Biochemist: How does this 70-residue minibinder sit on its target, the eukaryotic large ribosomal subunit protein eL30?

Target: MVAAKKTKKSLESINSRLQLVMKSGKYVLGYKQSQKMIRQGKAKLVILANNCPALRKSEIEYYAMLSKTGVHHYSGNNIELGTACGKYYRVCTLAIIDPGDSDIIRSMPDQQQGEK

Starting design: SPDAAELDKGAKKFARIFLKGGHKALMEYLKSMSKKDGKKYMRLLKKEPDHFIRIMKETMKEMEEAKRNQ

This is the structural model for those sequences.
Amino acid sequence: MVAAKKTKKSLESINSRLQLVMKSGKYVLGYKQSQKMIRQGKAKLVILANNCPALRKSEIEYYAMLSKTGVHHYSGNNIELGTACGKYYRVCTLAIIDPGDSDIIRSMPDQQQGEK
Amino acid sequence: SPDAAELDKGAKKFARIFLKGGHKALMEYLKSMSKKDGKKYMRLLKKEPDHFIRIMKETMKEMEEAKRNQ
Repeated sequence: MVAAKKTKKSLESINSRLQLVMKSGKYVLGYKQSQKMIRQGKAKLVILANNCPALRKSEIEYYAMLSKTGVHHYSGNNIELGTACGKYYRVCTLAIIDPGDSDIIRSMPDQQQGEK
Repeated sequence: SPDAAELDKGAKKFARIFLKGGHKALMEYLKSMSKKDGKKYMRLLKKEPDHFIRIMKETMKEMEEAKRNQ
């Protein structure tokens, strides 16, 4: 059984969940490719660095609204997000097409737990 | 294009609503119109997304300028 997941510490593991997507899933990096996947309906979640320019952020949010794609605002900047993806370059925007073995989509504000 | 011109009739207001209250606010506004008008503008927003994005950029600039004055 999953005794290792007790509730409290899920928030730190966004980076670990991202690394598992990079290893086992399908994704695109960069604003242009991410927008394309969202518009085609292929993206399940898009992640934006905290220093993404406001206009770019609004554009992604708008396309995500039309395609019903989830949006996550990452707490770190594009350097930190790039590192979390296992890259040696900045990543401002990425789209997840297939999370693979990762539970990253289930861990988003999708009310998996019900509430109480 | 004719679709972009028709969208322009309400696009700045749609953009202000979206920038302030997001998806939920814009959908509620479109629902407050007649059913025909709401469906029309939703189709136009989907057909002319690049045009709407341009208006959103202009609107964001206007809102930032207004905030600076007050």

Structural biologist: All the structures and binding outcomes here are computer predictions, not measurements. The binder covers a largely helical patch. Its F18, L45, F52, I53 and M56 surround target Y62, while its F18, H23 and M27 meet target M65. Binder helix 4 also reaches target R39 and L55. Each round alters the parent sequence, meaning the best binder so far.

Biochemist: The first swap is L45F, in helix 3. The leucine lies against target Y62 and hydrogen-bonds to it through the backbone. What happens?

Structural biologist: Predicted binding is far weaker, and no reliable pose emerges. A rigid ring may be too bulky beside the tyrosine.

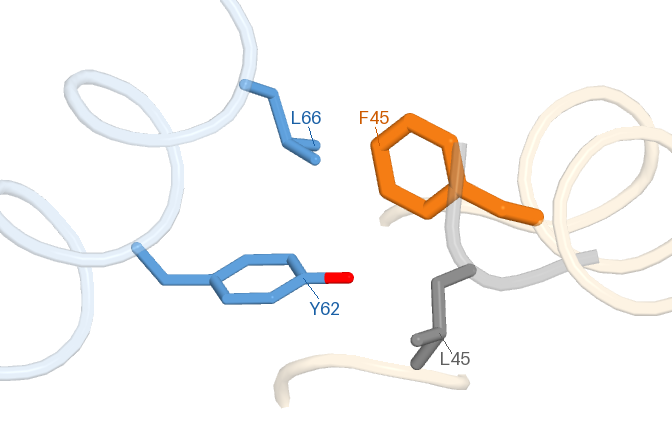
L45F overlaid on the parent's pose near target Y62 and L66, with the old side chain gray, the new one orange and target residues blue. Only one of the repeated predictions is pictured each time, with dashes for its possible hydrogen bonds; the discussion ignores those that don't recur across predictions.

Biochemist: What about F18L in helix 1, where the ring touches target E61, Y62 and M65?

Structural biologist: It is expected to hurt. The binder's placement becomes uncertain, perhaps because leucine covers less of that surface.

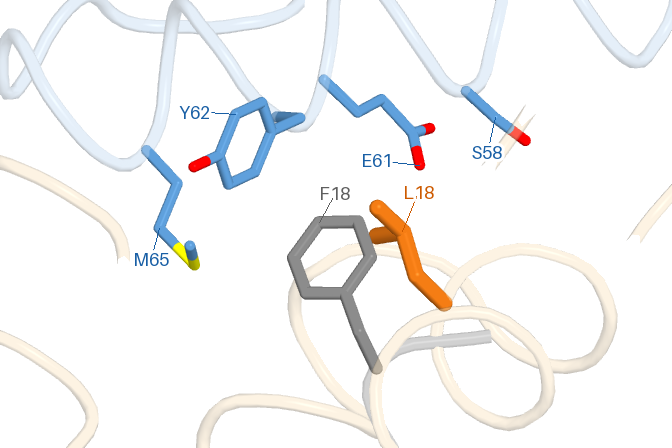
F18L beside target S58, E61, Y62 and M65.

Biochemist: And D50W/K57W in helix 4? D50 forms a salt bridge with target R39 and a hydrogen bond to target Y63, while K57 rests on target L55.

Structural biologist: Predicted affinity decreases sharply, with no dependable pose. Losing the salt bridge could matter, but either large ring might be responsible.

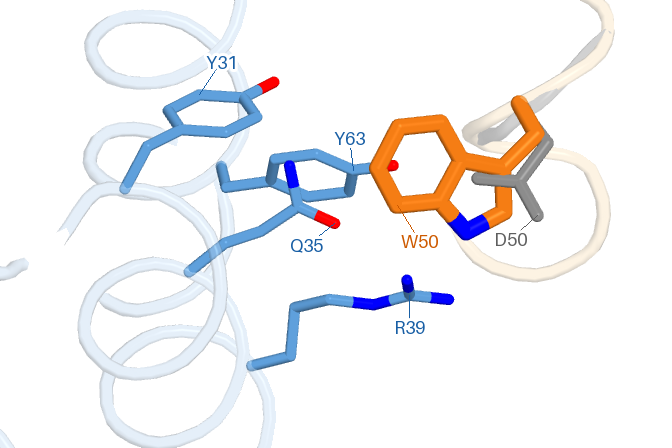
D50W overlaid on the parent's pose, with target Y31, Q35, R39 and Y63.

Biochemist: F52, also in helix 4, leans on target Y62. How does F52Y fare?

Structural biologist: Binding is predicted to be much weaker, and the docking is unclear. The only addition is a hydroxyl, which may be costly to bury without a partner.

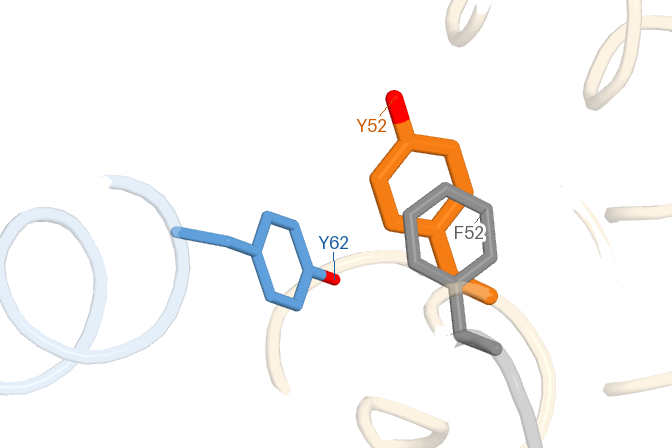
F52Y next to target Y62.

Biochemist: F18V/M27L changes the ring over target E61, Y62 and M65, plus a helix 2 methionine touching that same M65. What follows?

Structural biologist: The pair is expected to hurt, and its placement is unsettled. Shorter side chains may cover target M65 poorly, though their effects can't be separated.

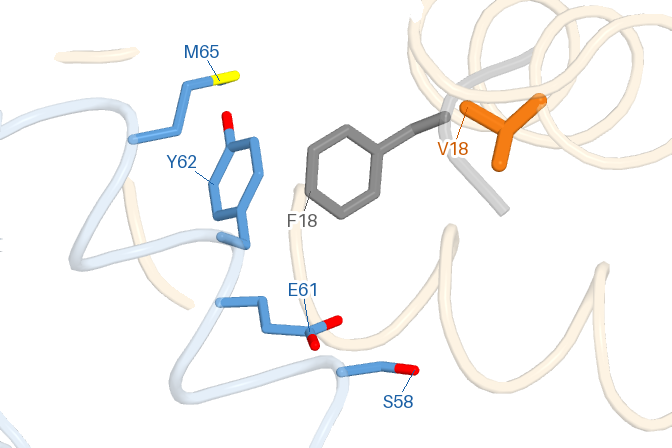
F18V overlaid on the parent's pose, with target S58, E61, Y62 and M65.

Biochemist: L19 in helix 1 only grazes target S58. What does L19D do?

Structural biologist: It greatly decreases predicted affinity and leaves no trustworthy pose. So faint a contact doesn't explain that, although nearby target acids might repel the new charge.

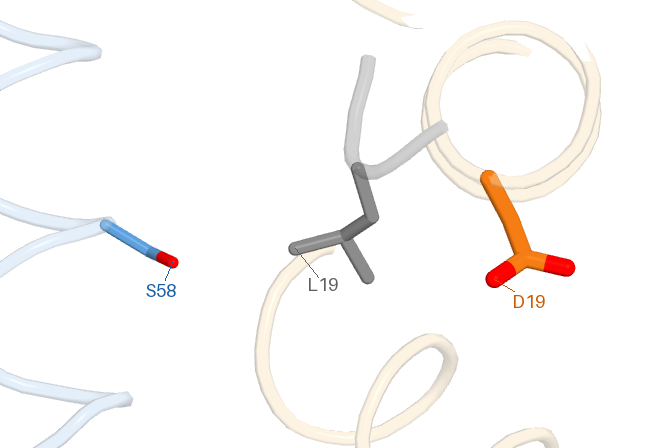
L19D overlaid on the parent's pose near target S58.

Biochemist: Next is F18Y/L45W. Both old residues contact target Y62, with F18 also on target E61 and M65.

Structural biologist: Predicted binding is far weaker, with no clear arrangement. That fits crowding at binder position 45, as L45F suggests, but the new tyrosine may contribute.

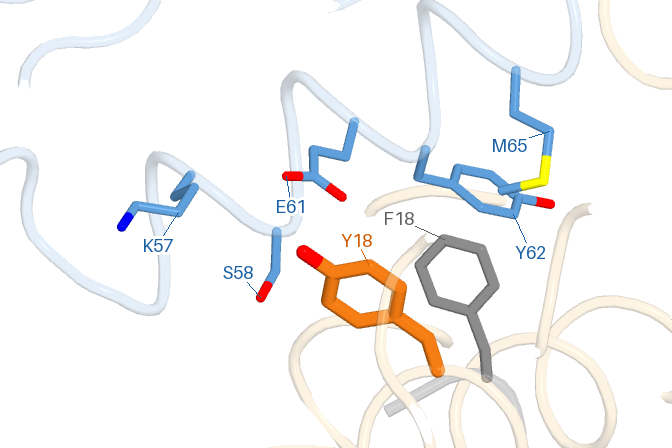
F18Y with target K57, S58, E61, Y62 and M65.

Biochemist: H23 in helix 2 sits against target M65. What about H23A?

Structural biologist: Predicted affinity increases greatly, so H23A enters the parent sequence. Alanine still touches target M65, and binder F18 gains contact with target S58. The small side chain probably lets the helices settle closer together.

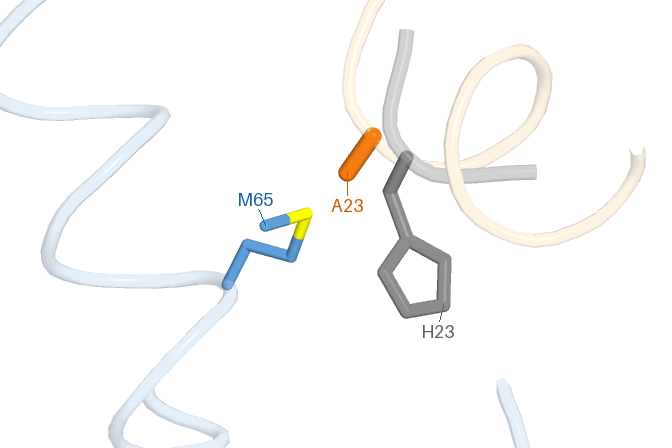
H23A beside target M65.

Biochemist: In this parent sequence, M56 in helix 4 rests on target S58. Does M56L matter?

Structural biologist: Predicted binding is essentially unchanged, so methionine stays. Leucine contacts target Y62 instead, perhaps trading one contact for a comparable one.

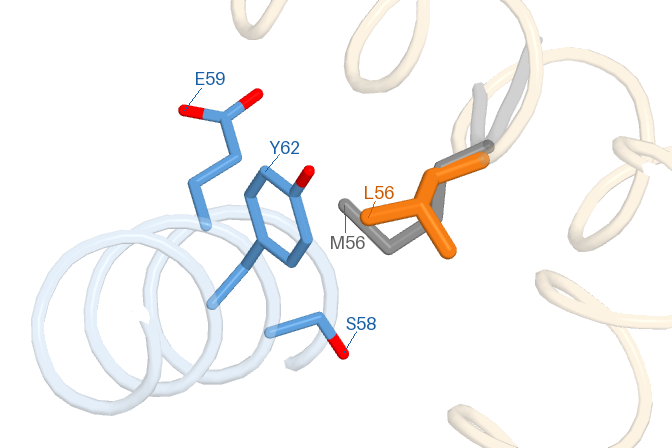
M56L with target S58, E59 and Y62.

Biochemist: What if F52W replaces the phenylalanine against target Y62?

Structural biologist: That is expected to hurt badly, and the binder can't be placed with confidence. Together with F52Y, it suggests little room for anything beyond a phenyl ring.

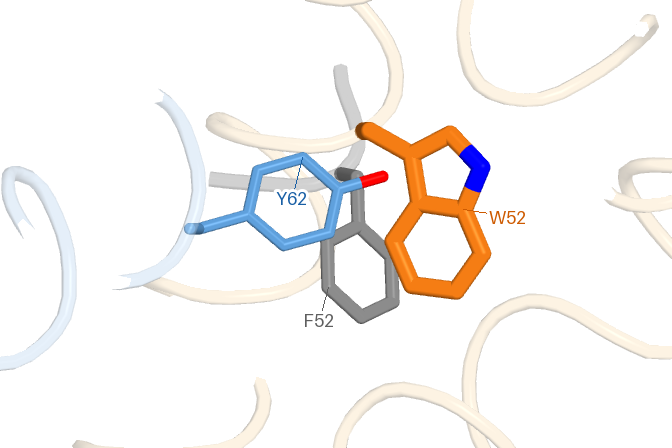
F52W beside target Y62.

Biochemist: Binder K57 now touches target L55 and forms a salt bridge with target E59. How does K57F compare?

Structural biologist: Predicted binding is weaker. Phenylalanine keeps the contact with target L55 but loses the salt bridge, so the positive charge appears useful.

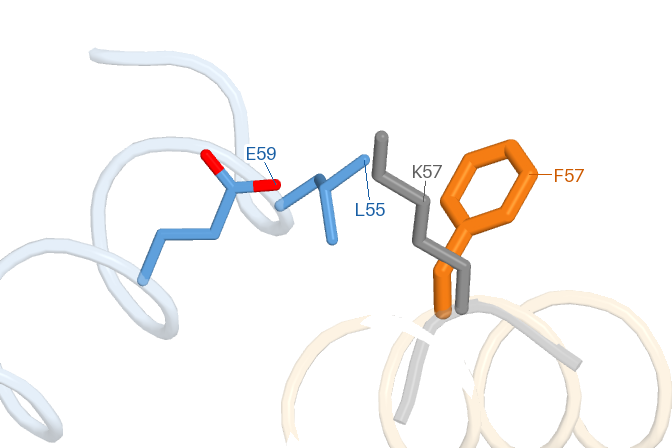
K57F with target L55 and E59.

Biochemist: And F18S, now that the ring spans target S58, E61, Y62 and M65?

Structural biologist: There is a large decrease in predicted affinity. Serine merely brushes target S58. Binder K46 and P49 gain contacts with target L66 and Y62, respectively, but apparently can't replace the lost nonpolar surface.

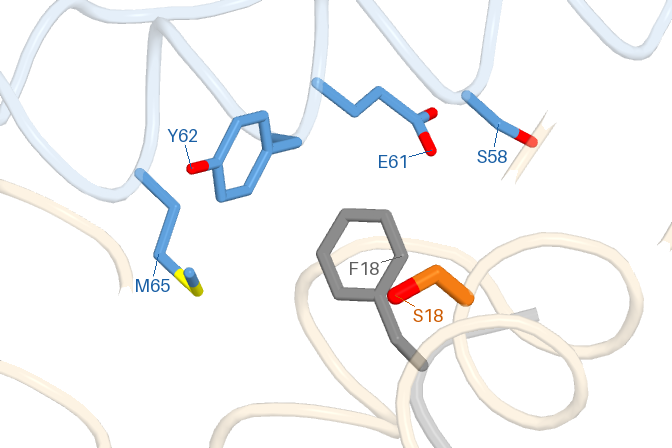
F18S near target S58, E61, Y62 and M65.

Biochemist: What about F18T, replacing the same ring on the same patch?

Structural biologist: Again, predicted binding is far weaker, this time without a settled pose. Threonine is probably too small and polar to cover target Y62.

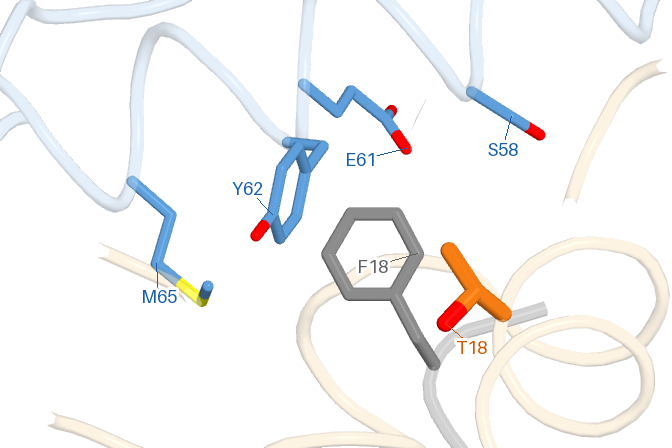
F18T near target S58, E61, Y62 and M65.

Biochemist: Binder M27 lies against target M65. What comes of M27F?

Structural biologist: The swap is expected to hurt. Phenylalanine makes no consistent target contact, so a flexible chain may reach where a rigid ring cannot.

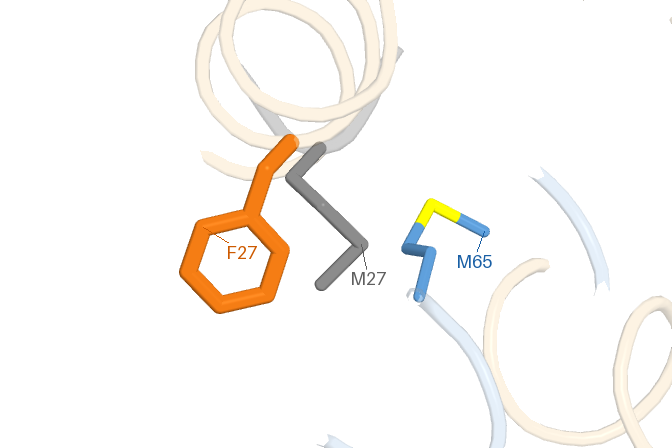
M27F with target M65.

Biochemist: This round is F18L/K57R. F18 covers target S58, E61, Y62 and M65, and K57 meets target L55 and E59. What is the result?

Structural biologist: Predicted binding is stronger, and both swaps are carried forward. L18 touches target Y62, while R57 keeps the contact with target L55 and the salt bridge to target E59. Binder A23 gains packing and a backbone hydrogen bond with target E61, and binder M42 reaches target M65, suggesting a shift in seating. F18L alone is expected to hurt in the starting design, but that design lacks H23A, so neither swap can take sole credit.

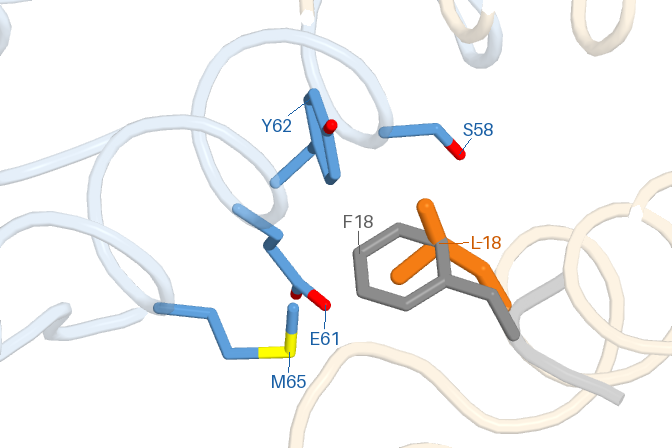
F18L with target S58, E61, Y62 and M65.

Biochemist: How does F52W fare in this parent sequence, where F52 still contacts target Y62?

Structural biologist: Predicted affinity again decreases steeply, with no reliable docking. The apparent size limit persists despite the changes elsewhere.

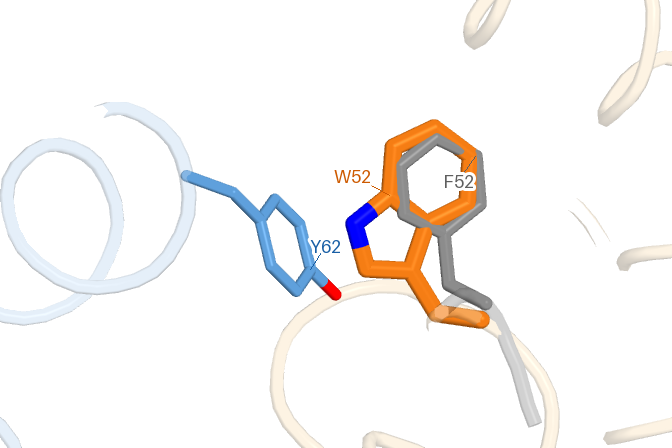
F52W overlaid on the parent's pose beside target Y62.

Biochemist: And L45D, at the leucine that packs against target Y62 and shares a backbone hydrogen bond with it?

Structural biologist: It is expected to hurt severely, and the pose is uncertain. Aspartate likely puts charge where nonpolar contact is needed. Taken with L45F, this suggests both shape and chemistry matter.

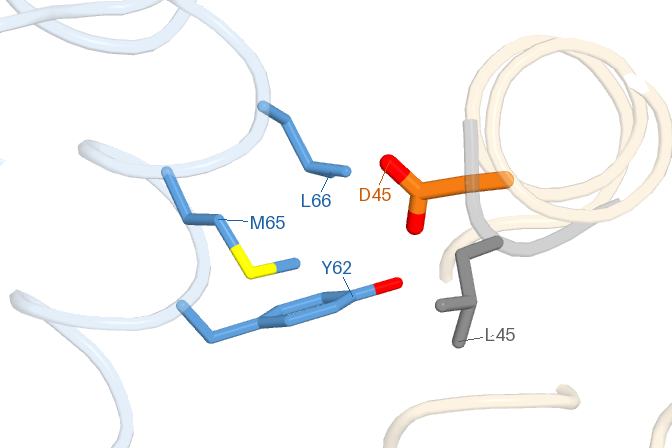
L45D overlaid on the parent's pose, with target Y62, M65 and L66.

Biochemist: What about D50A/I53P? D50 pairs with target R39, and I53 in helix 4 lies across target E59, Y62 and Y63.

Structural biologist: Much weaker binding is predicted, with no convincing placement. Alanine can't form the salt bridge and proline may distort the helix, so either could be the cause.

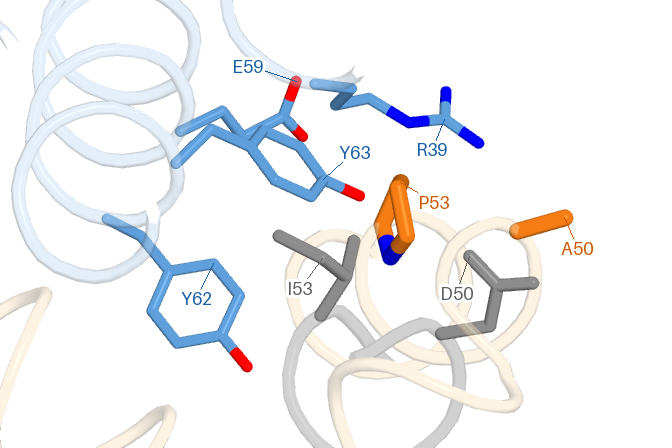
I53P and D50A with target R39, E59, Y62 and Y63.

Biochemist: Further along helix 4, M60 touches target A54 and L55. What does M60H do?

Structural biologist: It is expected to help, and it joins the parent sequence. Histidine keeps only the contact with target L55, so the contacts don't explain the gain.

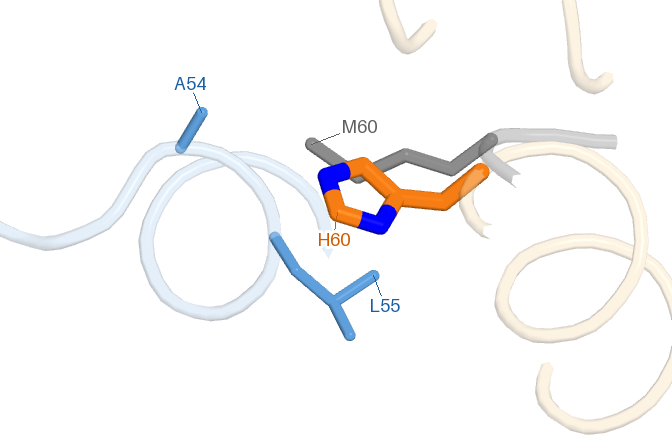
M60H beside target A54 and L55.

Biochemist: Which design comes out best overall?

Structural biologist: The one carrying F18L/H23A/K57R/M60H. Its predicted binding is far stronger than the starting design's, and its interface is modelled with confidence.

Final design: SPDAAELDKGAKKFARILLKGGAKALMEYLKSMSKKDGKKYMRLLKKEPDHFIRIMRETHKEMEEAKRNQ

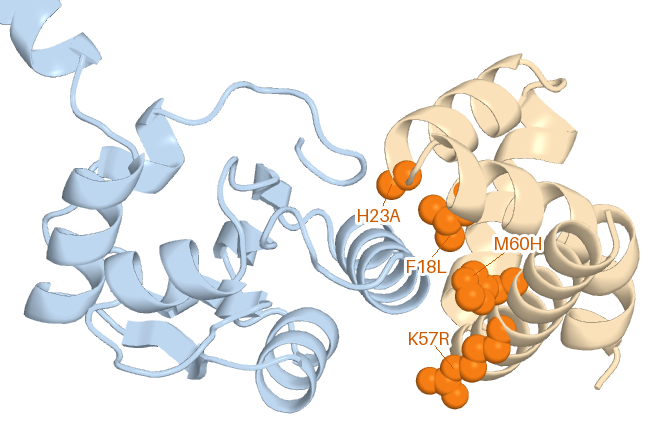
The final complex, with the target pale blue, the binder pale orange and side chains that differ from the start as orange spheres.

Biochemist: So what does this target want from a binder?

Structural biologist: The predictions favor a close nonpolar fit around target Y62, built from binder L18, L45, P49, F52, I53 and M56. Among the residues tried, position 45 prefers leucine and 52 phenylalanine, while 56 accepts methionine or leucine. Position 18 suits a sizeable hydrophobic residue, with leucine favored only in the company of A23 and R57.

By target E61 and M65, they favor a small alanine at binder position 23, with binder L26 and a flexible M27 also covering that methionine. Around this core, binder D50 pairs with target R39, a positive residue at 57 pairs with target E59, and histidine at 60 rests on target L55.

They disfavor larger side chains at binder positions 27, 45 and 52, small polar ones at 18, aspartate at 19 or 45, and losing the charge at 57. Replacing D50 or putting proline at 53 also looks risky, though those swaps appear only in pairs.